The target is a PPOX class F420-dependent oxidoreductase from a Chloroflexota bacterium.

Target sequence: MVPKPSPERQAEFLKTMPNAVLATNRLRGGPQVTPNWYLWTGESFLISTAAWTAKVRNVLRDPNVSLCIDDPVSGDYVAIYGHASVIDGAAAQGPTLELIRKYRAEPDVIPHWDRINADNDRVIIAVDPERVLWRDH

Starting binder, a 70-residue minibinder: MTKKEVRRAIKNFFAEGHPETEPTDKASVLAGLREFLKSKGFSDDEIGQATAELDKHFDEFMYKYYEGPQ

Backbone model:
């Protein structure tokens, strides 16, 4: 039996690994998968995207989703199976800014925000984990 | 319509009216846009503006619709 990583190691992994692959269910065929910036809040995984995209339509139709976050150097990863919801409007603003701050130094946060909102309504896909499987070496 | 309004109409089509099955060819997607906008009460001139914009920028819209984060 491979023990799962400590809570401290889990938190460090989710803070530092840059991409989560989100799998959403298409109406037909295999799942749609995309790499995403994400933020782990301690309760949910947050992903920012434009409201009109296919992954949002998929989540609204079928909230069952999966995430995979990996470290290609070590081969460590976590697989998350969960239930997604969509946060829109003003409620999405704070979480979107917090997500950007994970990846951008403070002087770049507002310019990044302005760029992604210039032409699109942004939403947050919030993934609540139901099953979490760690592979740590 | 302004360019922004035209592009909004196209995005509403992708959000609500475009078939979820893939892939579809450009001609089929443009025909779908025309039917969607007609059902929403857009004029022939407005539909023409929207189909021309989508035709001109087709790869951009399809990439954005299916793309991951930017």
């Amino acid at each position: 039996m491979v023990p799962k990583p400590s809570p401290e190691r889990q938190a460090e992994f989710l803070k530092t690994m840059p991409n989560a692959v989100l799998a959403t269910n298409r109406l037909r065929g295999g799942p749609q998968v995309t790499p995403n910036w994400y933020l782990w809040t301690g309760e949910s995984f947050l992903i920012s995207t434009a409201a009109w995209t296919a992954k949002v339509r998929n989540v609204l139709r079928d909230p069952n989703v999966s995430l995979c976050i990996d470290d290609p150097v070590s081969g460590d990863y976590v697989a998350i199976y969960g239930h997604a919801s969509v946060i829109d409007g003003a409620a999405a603003q704070g979480p979107t800014l917090e997500l950007i701050r994970k990846y951008r130094a403070e002087p770049d946060v507002i310019p990044h925000w302005d760029r992604i909102n210039a032409d699109n309504d942004r939403v947050i896909i919030a993934v609540d984990p139901e099953r979490v499987l760690w592979r740590d070496h | 319509m302004t360019k922004k309004e035209v592009r909004r109409a196209i995005k509403n089509f992708f959000a609500e009216g475009h078939p979820e099955t893939e892939p579809t060819d450009k001609a089929s997607v443009l025909a779908g846009l025309r039917e969607f906008l007609k059902s929403k009460g857009f004029s022939d001139d407005e539909i023409g503006q929207a189909t021309a914009e989508l035709d001109k920028h087709f790869d951009e819209f399809m990439y954005k619709y299916y793309e991951g984060p930017q």

The site centres on the target's W52, T53 and A54, where a loop runs into a helix bearing K55, R57 and R61. Around them lie a loop with L27 and R28, strand residues including Q32 and A50, and an acidic loop spanning D119 to D121. The binder faces this surface with helix 1, helix 3 and the loops that follow them. Every structure and outcome described here is computed rather than measured.

## Step 1: Positions 8, 20 and 65

With R8Y + E20V + Y65M, predicted binding drops below that of the parent sequence, meaning the best design so far. In the parent, R8 forms a salt bridge with target D121, E20 rests against L27, and Y65 lies across W52, T53 and A54. The variant cannot be placed reliably, so the costly change is unclear.

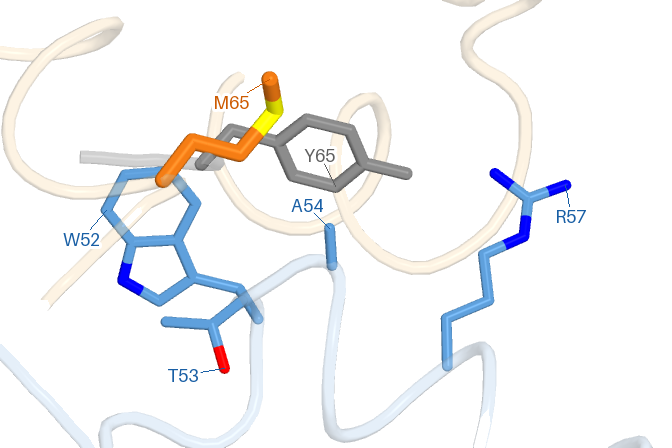
Y65M beside target W52, T53, A54 and R57, with the old side chain gray, the new one orange and target residues blue. Dashes in these pictures mark polar contacts in a single prediction; only those that persist from model to model count as bonds in the text.

## Step 2: Positions 20, 22 and 65

The binder with E20G + E22K + Y65L is a weaker predicted hit than the parent sequence. It too lacks a dependable pose. Glycine removes the side chain that met target L27, lysine brings positive charge near R26, and leucine replaces the ring beside W52; any of these could hurt.

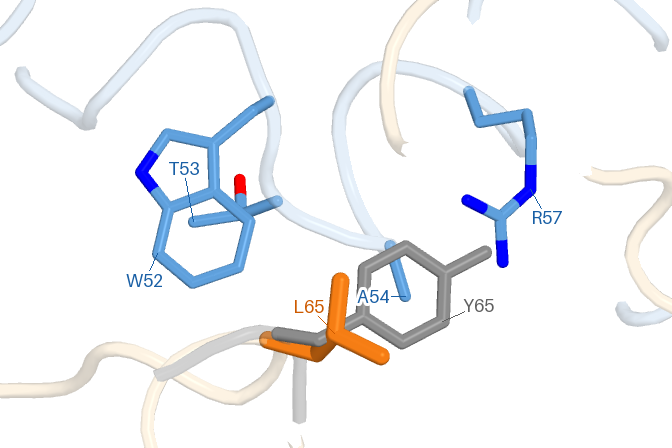
Y65L with target W52, T53, A54 and R57.

## Step 3: Position 64

In this model, K64N appears to leave the binder better at binding the target. Both side chains sit against target W52 from helix 3, and binder P69 gains contact with A50. The shorter, neutral amide may fit more comfortably here, though the contacts give no clear reason. K64N is carried forward.

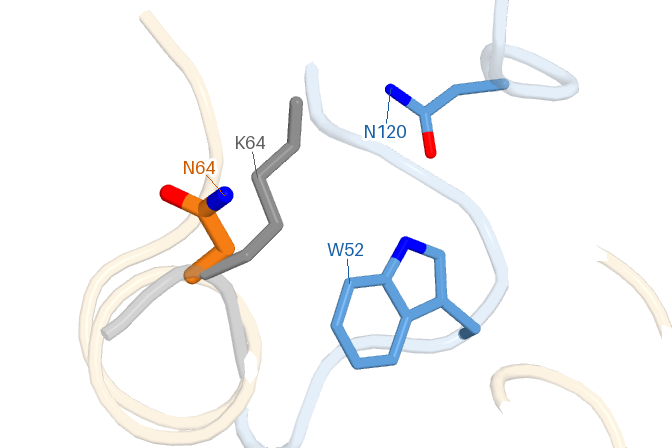
K64N with target W52 and N120.

## Step 4: Positions 15, 20 and 65

The A15L + E20H + Y65F mutant looks like a step backward in the prediction. In the current parent, E20 forms salt bridges with target R57 and R61, while Y65 and the A15 backbone hydrogen-bond to R57. All these links disappear, although F65 still covers W52, T53 and A54. Leaving the arginines without those polar partners is a plausible cost.

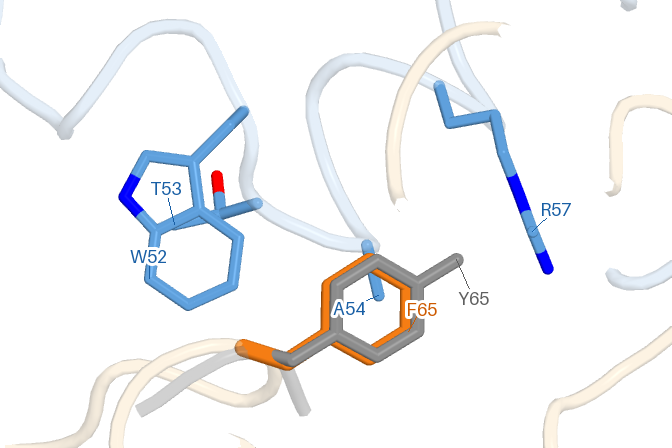
Y65F with target W52, T53, A54 and R57.

## Step 5: Positions 11, 18 and 67

K11H + H18Y + E67H seems to enhance predicted affinity. In helix 1, H11 stays against target W52 but gives up lysine's polar bonds to D119 and N120. Y18 keeps a backbone hydrogen bond to R57, while H67 loses one to K55. An imidazole ring may suit the tryptophan, but no change is tested alone. All three join the parent sequence.

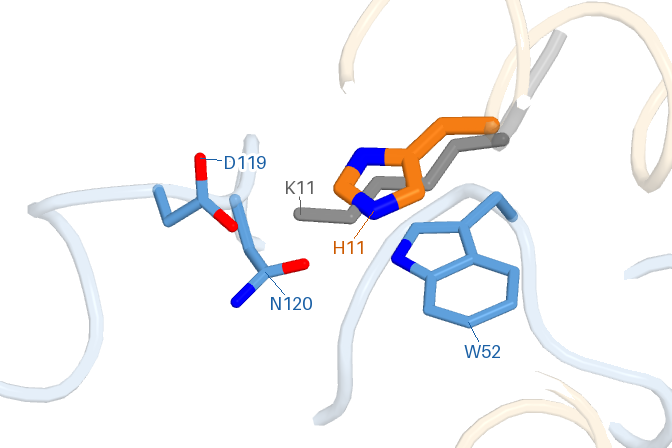
K11H with target W52, D119 and N120.

## Step 6: Positions 4, 66 and 67

With K4R + Y66D + H67E, modelled binding falls sharply. R4 gains a salt bridge to target D121 and E67 one to R122, but the binder shifts position. D66 loses the tyrosine's contacts with Q32 and A54, and binder F14 leaves W52 and R57. New charge pairs at the edge apparently cannot compensate for a disturbed centre.

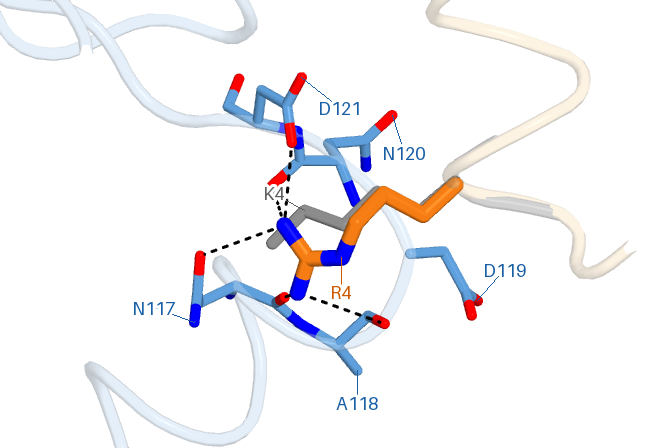
K4R with target N117 through D121, the old binder superimposed on the new pose.

## Step 7: Positions 19, 53 and 66

The binder with P19A + E53Y + Y66D is a stronger predicted hit than the parent sequence. A19 settles against target R57, which proline only grazed, and the binder's backbone bonding to R57 moves from F14 and Y18 to A15. Removing proline may let helix 1 seat better. Binder Y53 makes no lasting target contact. D66 loses A54 but keeps the backbone bond to Q32, so aspartate here need not dislodge the binder. All three changes are kept.

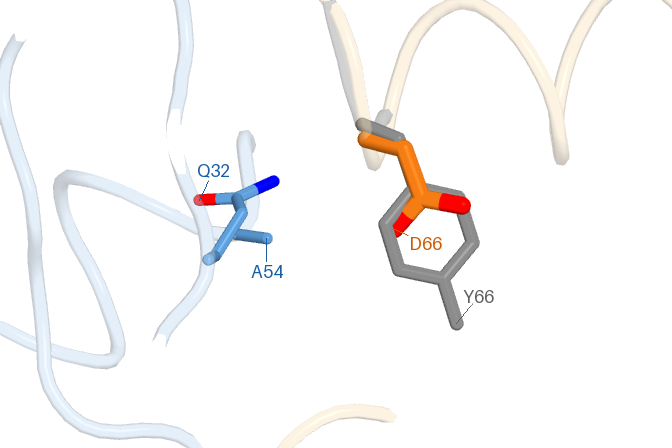
Y66D with target Q32 and A54.

## Step 8: Positions 15, 22 and 65

In this model, A15Q + E22R + Y65S leaves the binder much worse at binding, with no trustworthy pose. Glutamine may crowd the space A15 occupies against target W52 and R57, arginine may repel R28, and serine lacks the broad face that Y65 offers to W52, T53 and A54.

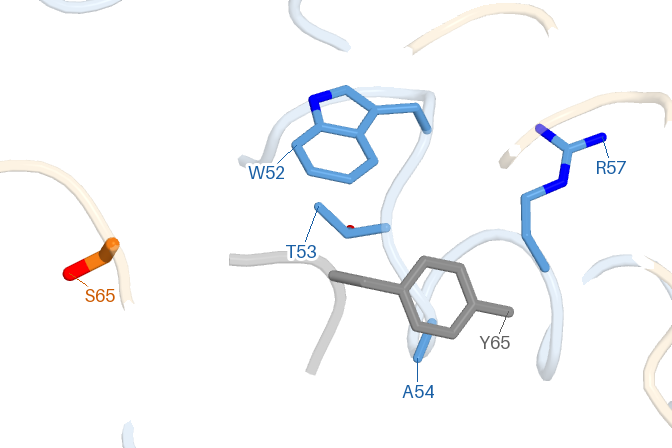
Y65S overlaid on the parent's pose, with target W52, T53, A54 and R57.

## Step 9: Positions 15, 19 and 65

The A15I + A19V + Y65Q mutant looks like a large predicted setback. I15 touches target A51 and W52 but loses R57, which V19 still meets. Q65 keeps the backbone bond to A54 and adds a hydrogen bond to R57, yet no longer covers T53 and A54. The added polar bonding seems a poor trade for close fit.

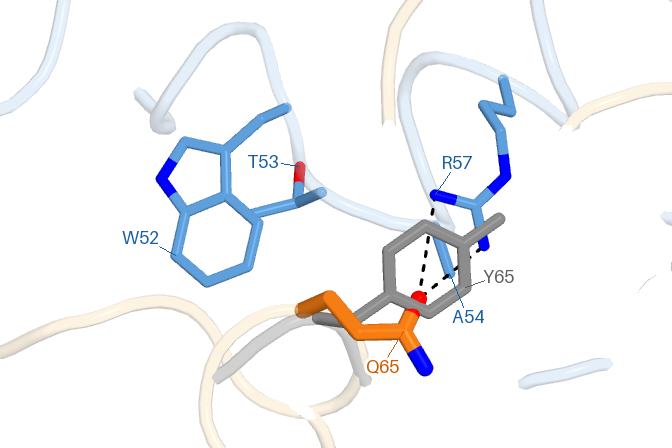
Y65Q with target W52, T53, A54 and R57.

## Step 10: Position 69

P69L seems to leave computed affinity about the same. In the binder's tail, leucine loses proline's contact with target A50 and only brushes R122, while the G68 backbone gains a hydrogen bond to T49. These effects may offset each other. The parent sequence keeps P69.

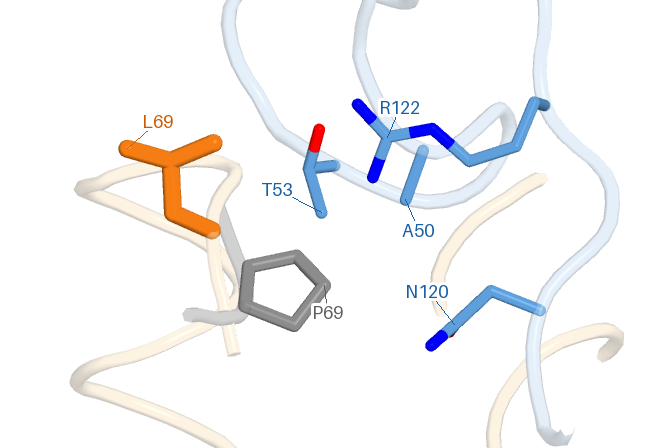
P69L with target A50, T53, N120 and R122.

## Step 11: Positions 22, 68 and 69

With E22V + G68L + P69H, predicted binding drops steeply. In the parent, these loop residues meet target R28, T53 (lightly) and A50, respectively. Replacing glycine could restrict the tail's shape or crowd T53, but without a reliable pose this remains a guess.

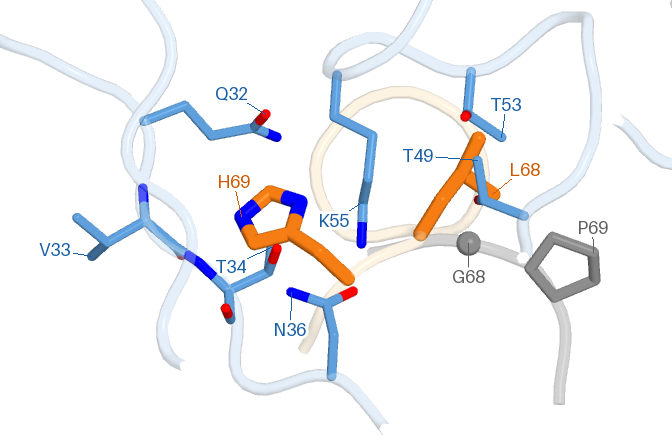
G68L + P69H overlaid on the parent's pose, with target residues including Q32, T34, T49 and T53.

## Step 12: Positions 14, 21 and 66

The binder with F14L + T21D + D66Y is a weaker computed hit than the parent sequence. L14 still touches target W52, and Y66 regains A54. However, binder positions 21 and 22 lose their backbone bonds to R28, and A15 and A19 no longer nestle against R57. New hydrogen bonds to R57 apparently fail to make up the difference.

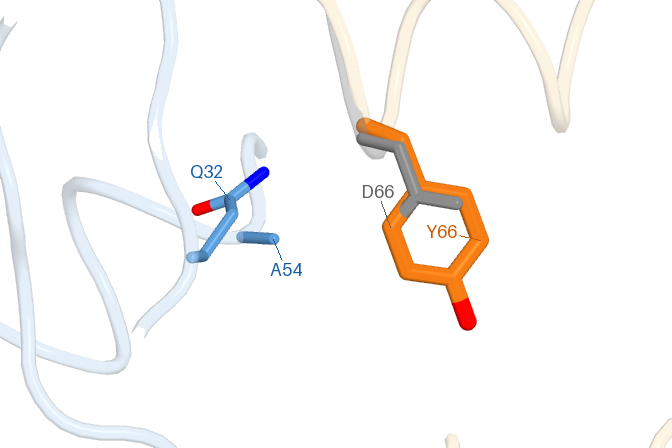
D66Y with target Q32 and A54.

## Step 13: Positions 7, 19 and 65

In this model, R7Q + A19Y + Y65F appears to make binding far worse. Q7 loses arginine's salt bridge to target D119, although binder K4 picks one up. The bulky Y19 touches R57 while A15 loses its close fit there, suggesting crowding. F65 preserves the tyrosine's contacts, so nothing clearly implicates the missing hydroxyl.

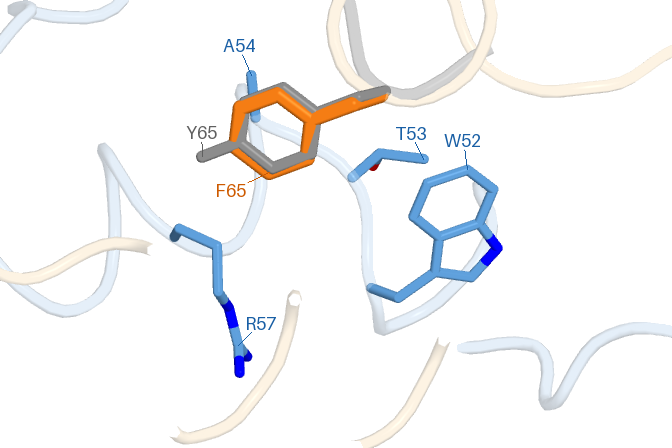
Y65F beside target W52, T53, A54 and R57.

## Step 14: Position 11

The H11T mutant looks like a step backward in predicted binding. Histidine spans target W52 and D119, whereas threonine reaches only W52, and binder R7 also lies less closely against D119. This isolated change suggests that reach matters here, though a β-branched residue may also suit the helix less well.

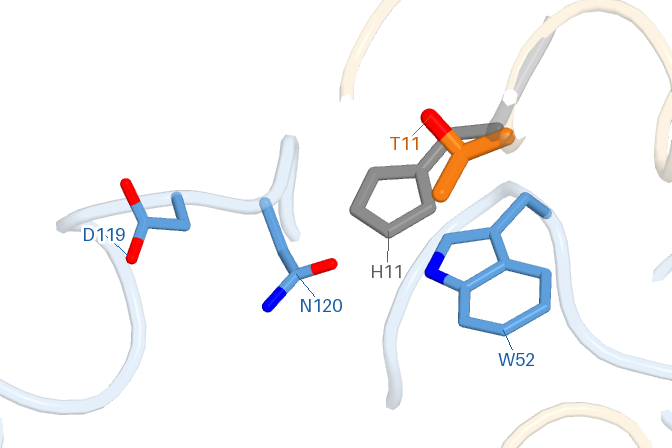
H11T with target W52, D119 and N120.

## Step 15: Positions 4, 21 and 64

K4L + T21F + N64F seems to diminish predicted affinity greatly. L4 puts a nonpolar side chain against the target's charged D119, and F64 stays on W52, now joined by binder F61. Meanwhile, positions 21 and 22 lose their backbone bonds to R28. Extra hydrophobic surface appears to be no substitute for that anchoring.

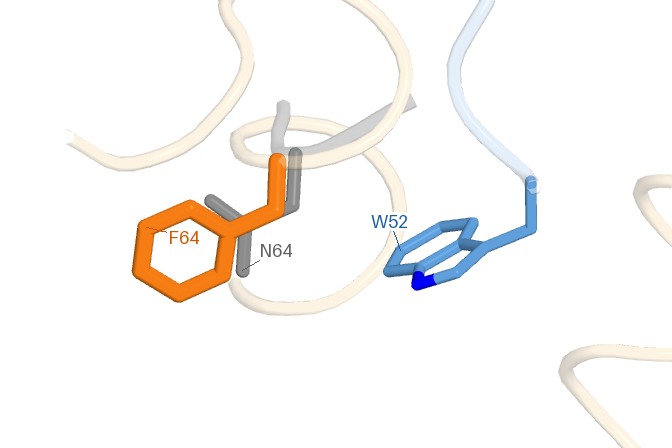
N64F with target W52.

## Step 16: Positions 11, 20 and 64

With H11K + E20G + N64D, modelled binding falls a long way. K11 restores polar bonds to target D119 and N120, and D64 remains against W52. Yet A15 and A19 lose their fit on R57, and T21 its bond to R28. Glycine may loosen the end of helix 1, though its effect is not isolated.

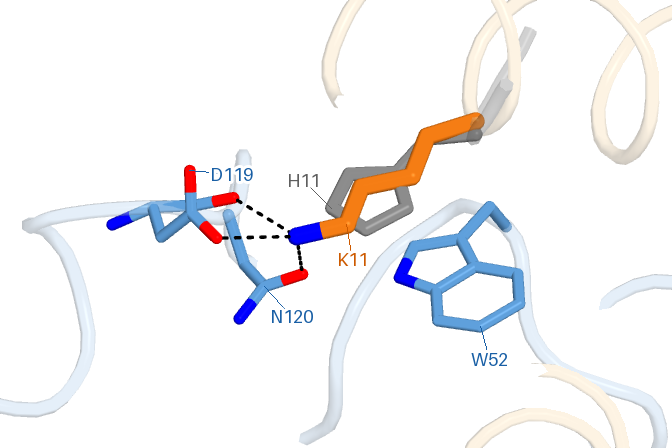
H11K with target W52, D119 and N120.

## Step 17: Position 61

The binder with F61S is a weaker predicted hit than the parent sequence. F61 only skims target W52, and serine makes no persistent contact; binder R7 also eases away from D119. So small a direct contact hardly explains the loss, and the ring may instead support helix 3 within the binder's fold.

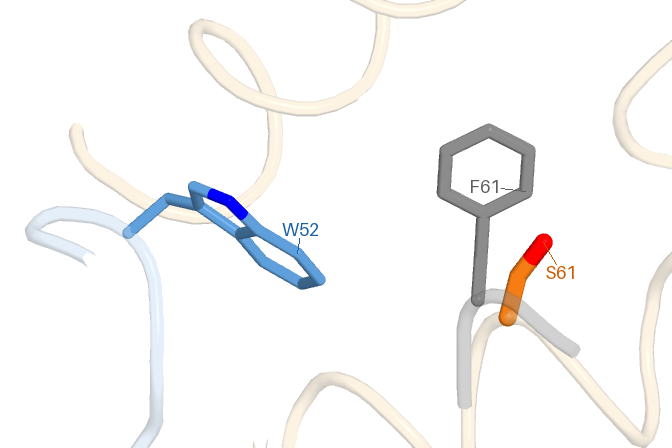
F61S with target W52.

## Step 18: Positions 19, 20 and 69

In this model, A19E + E20Y + P69L leaves the binder far worse at binding. Despite its opposite charge, E19 scarcely reaches target R57, and A15 loses its snug contact there. Y20 takes over backbone bonding to R28 from T21 and E22. Because P69L alone is about neutral, the helix 1 changes are the likelier cause.

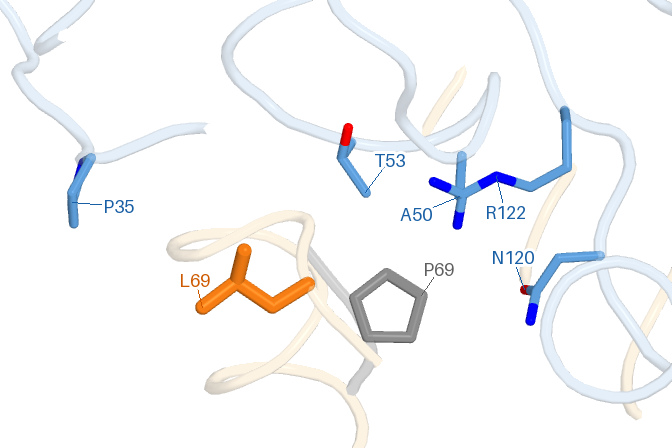
P69L with target P35, A50, T53, N120 and R122.

## Step 19: Positions 11, 65 and 69

The H11M + Y65V + P69L mutant looks like a major predicted loss. No convincing pose emerges. The rings of H11 and Y65 both border target W52 in the parent, so removing them probably matters more than the tolerated tail change.

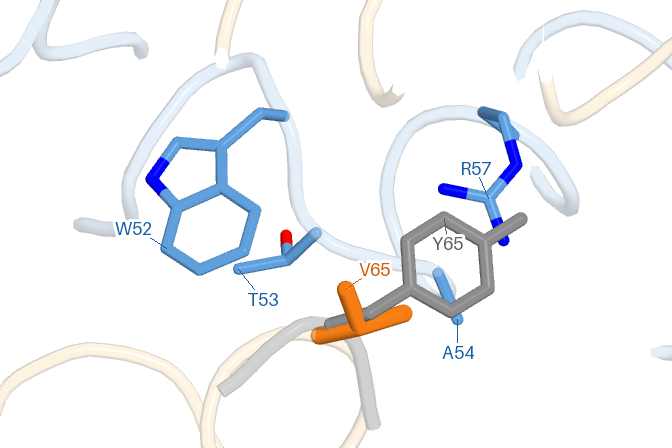
Y65V with target W52, T53, A54 and R57.

## The resulting design

The best design comes from step 7 and is predicted to bind far better than the start. It carries K11H + H18Y + P19A + E53Y + K64N + Y66D + E67H.

Final sequence: MTKKEVRRAIHNFFAEGYAETEPTDKASVLAGLREFLKSKGFSDDEIGQATAYLDKHFDEFMYNYDHGPQ

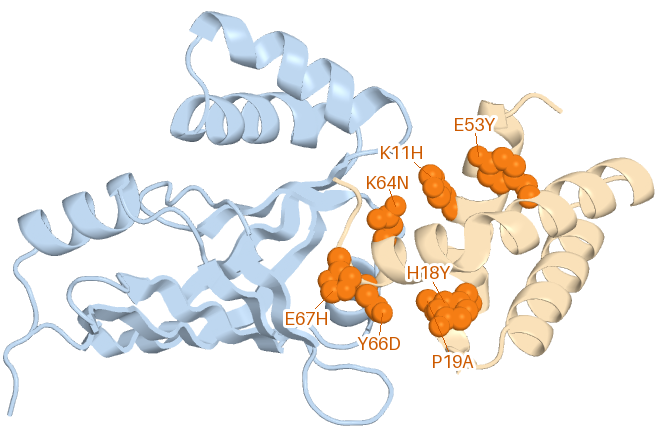
The whole final complex, with the target pale blue, the binder pale orange and side chains that differ from the start as orange spheres.

## What this target wants

The predictions favor surrounding target W52 with binder H11, F14, A15, N64 and Y65. Single changes support histidine over threonine at 11, asparagine over lysine at 64, and phenylalanine over serine at nearby 61. Y65 also covers T53 and bonds to A54 backbone to backbone; every variant replacing it fares worse, though always alongside other changes.

Along helix 1, the models favor small alanines at 15 and 19 against target R57, and arginines at 7 and 8 opposite D119 and D121. Backbone hydrogen bonds tie binder T21 and E22 to R28, and D66 to Q32. Position 69 accepts proline or leucine.

The predictions argue against bulk at 15 or 19, glycine at 20, losing the rings around W52, and adding peripheral salt bridges or hydrophobic surface at the expense of the central fit and its backbone bonds.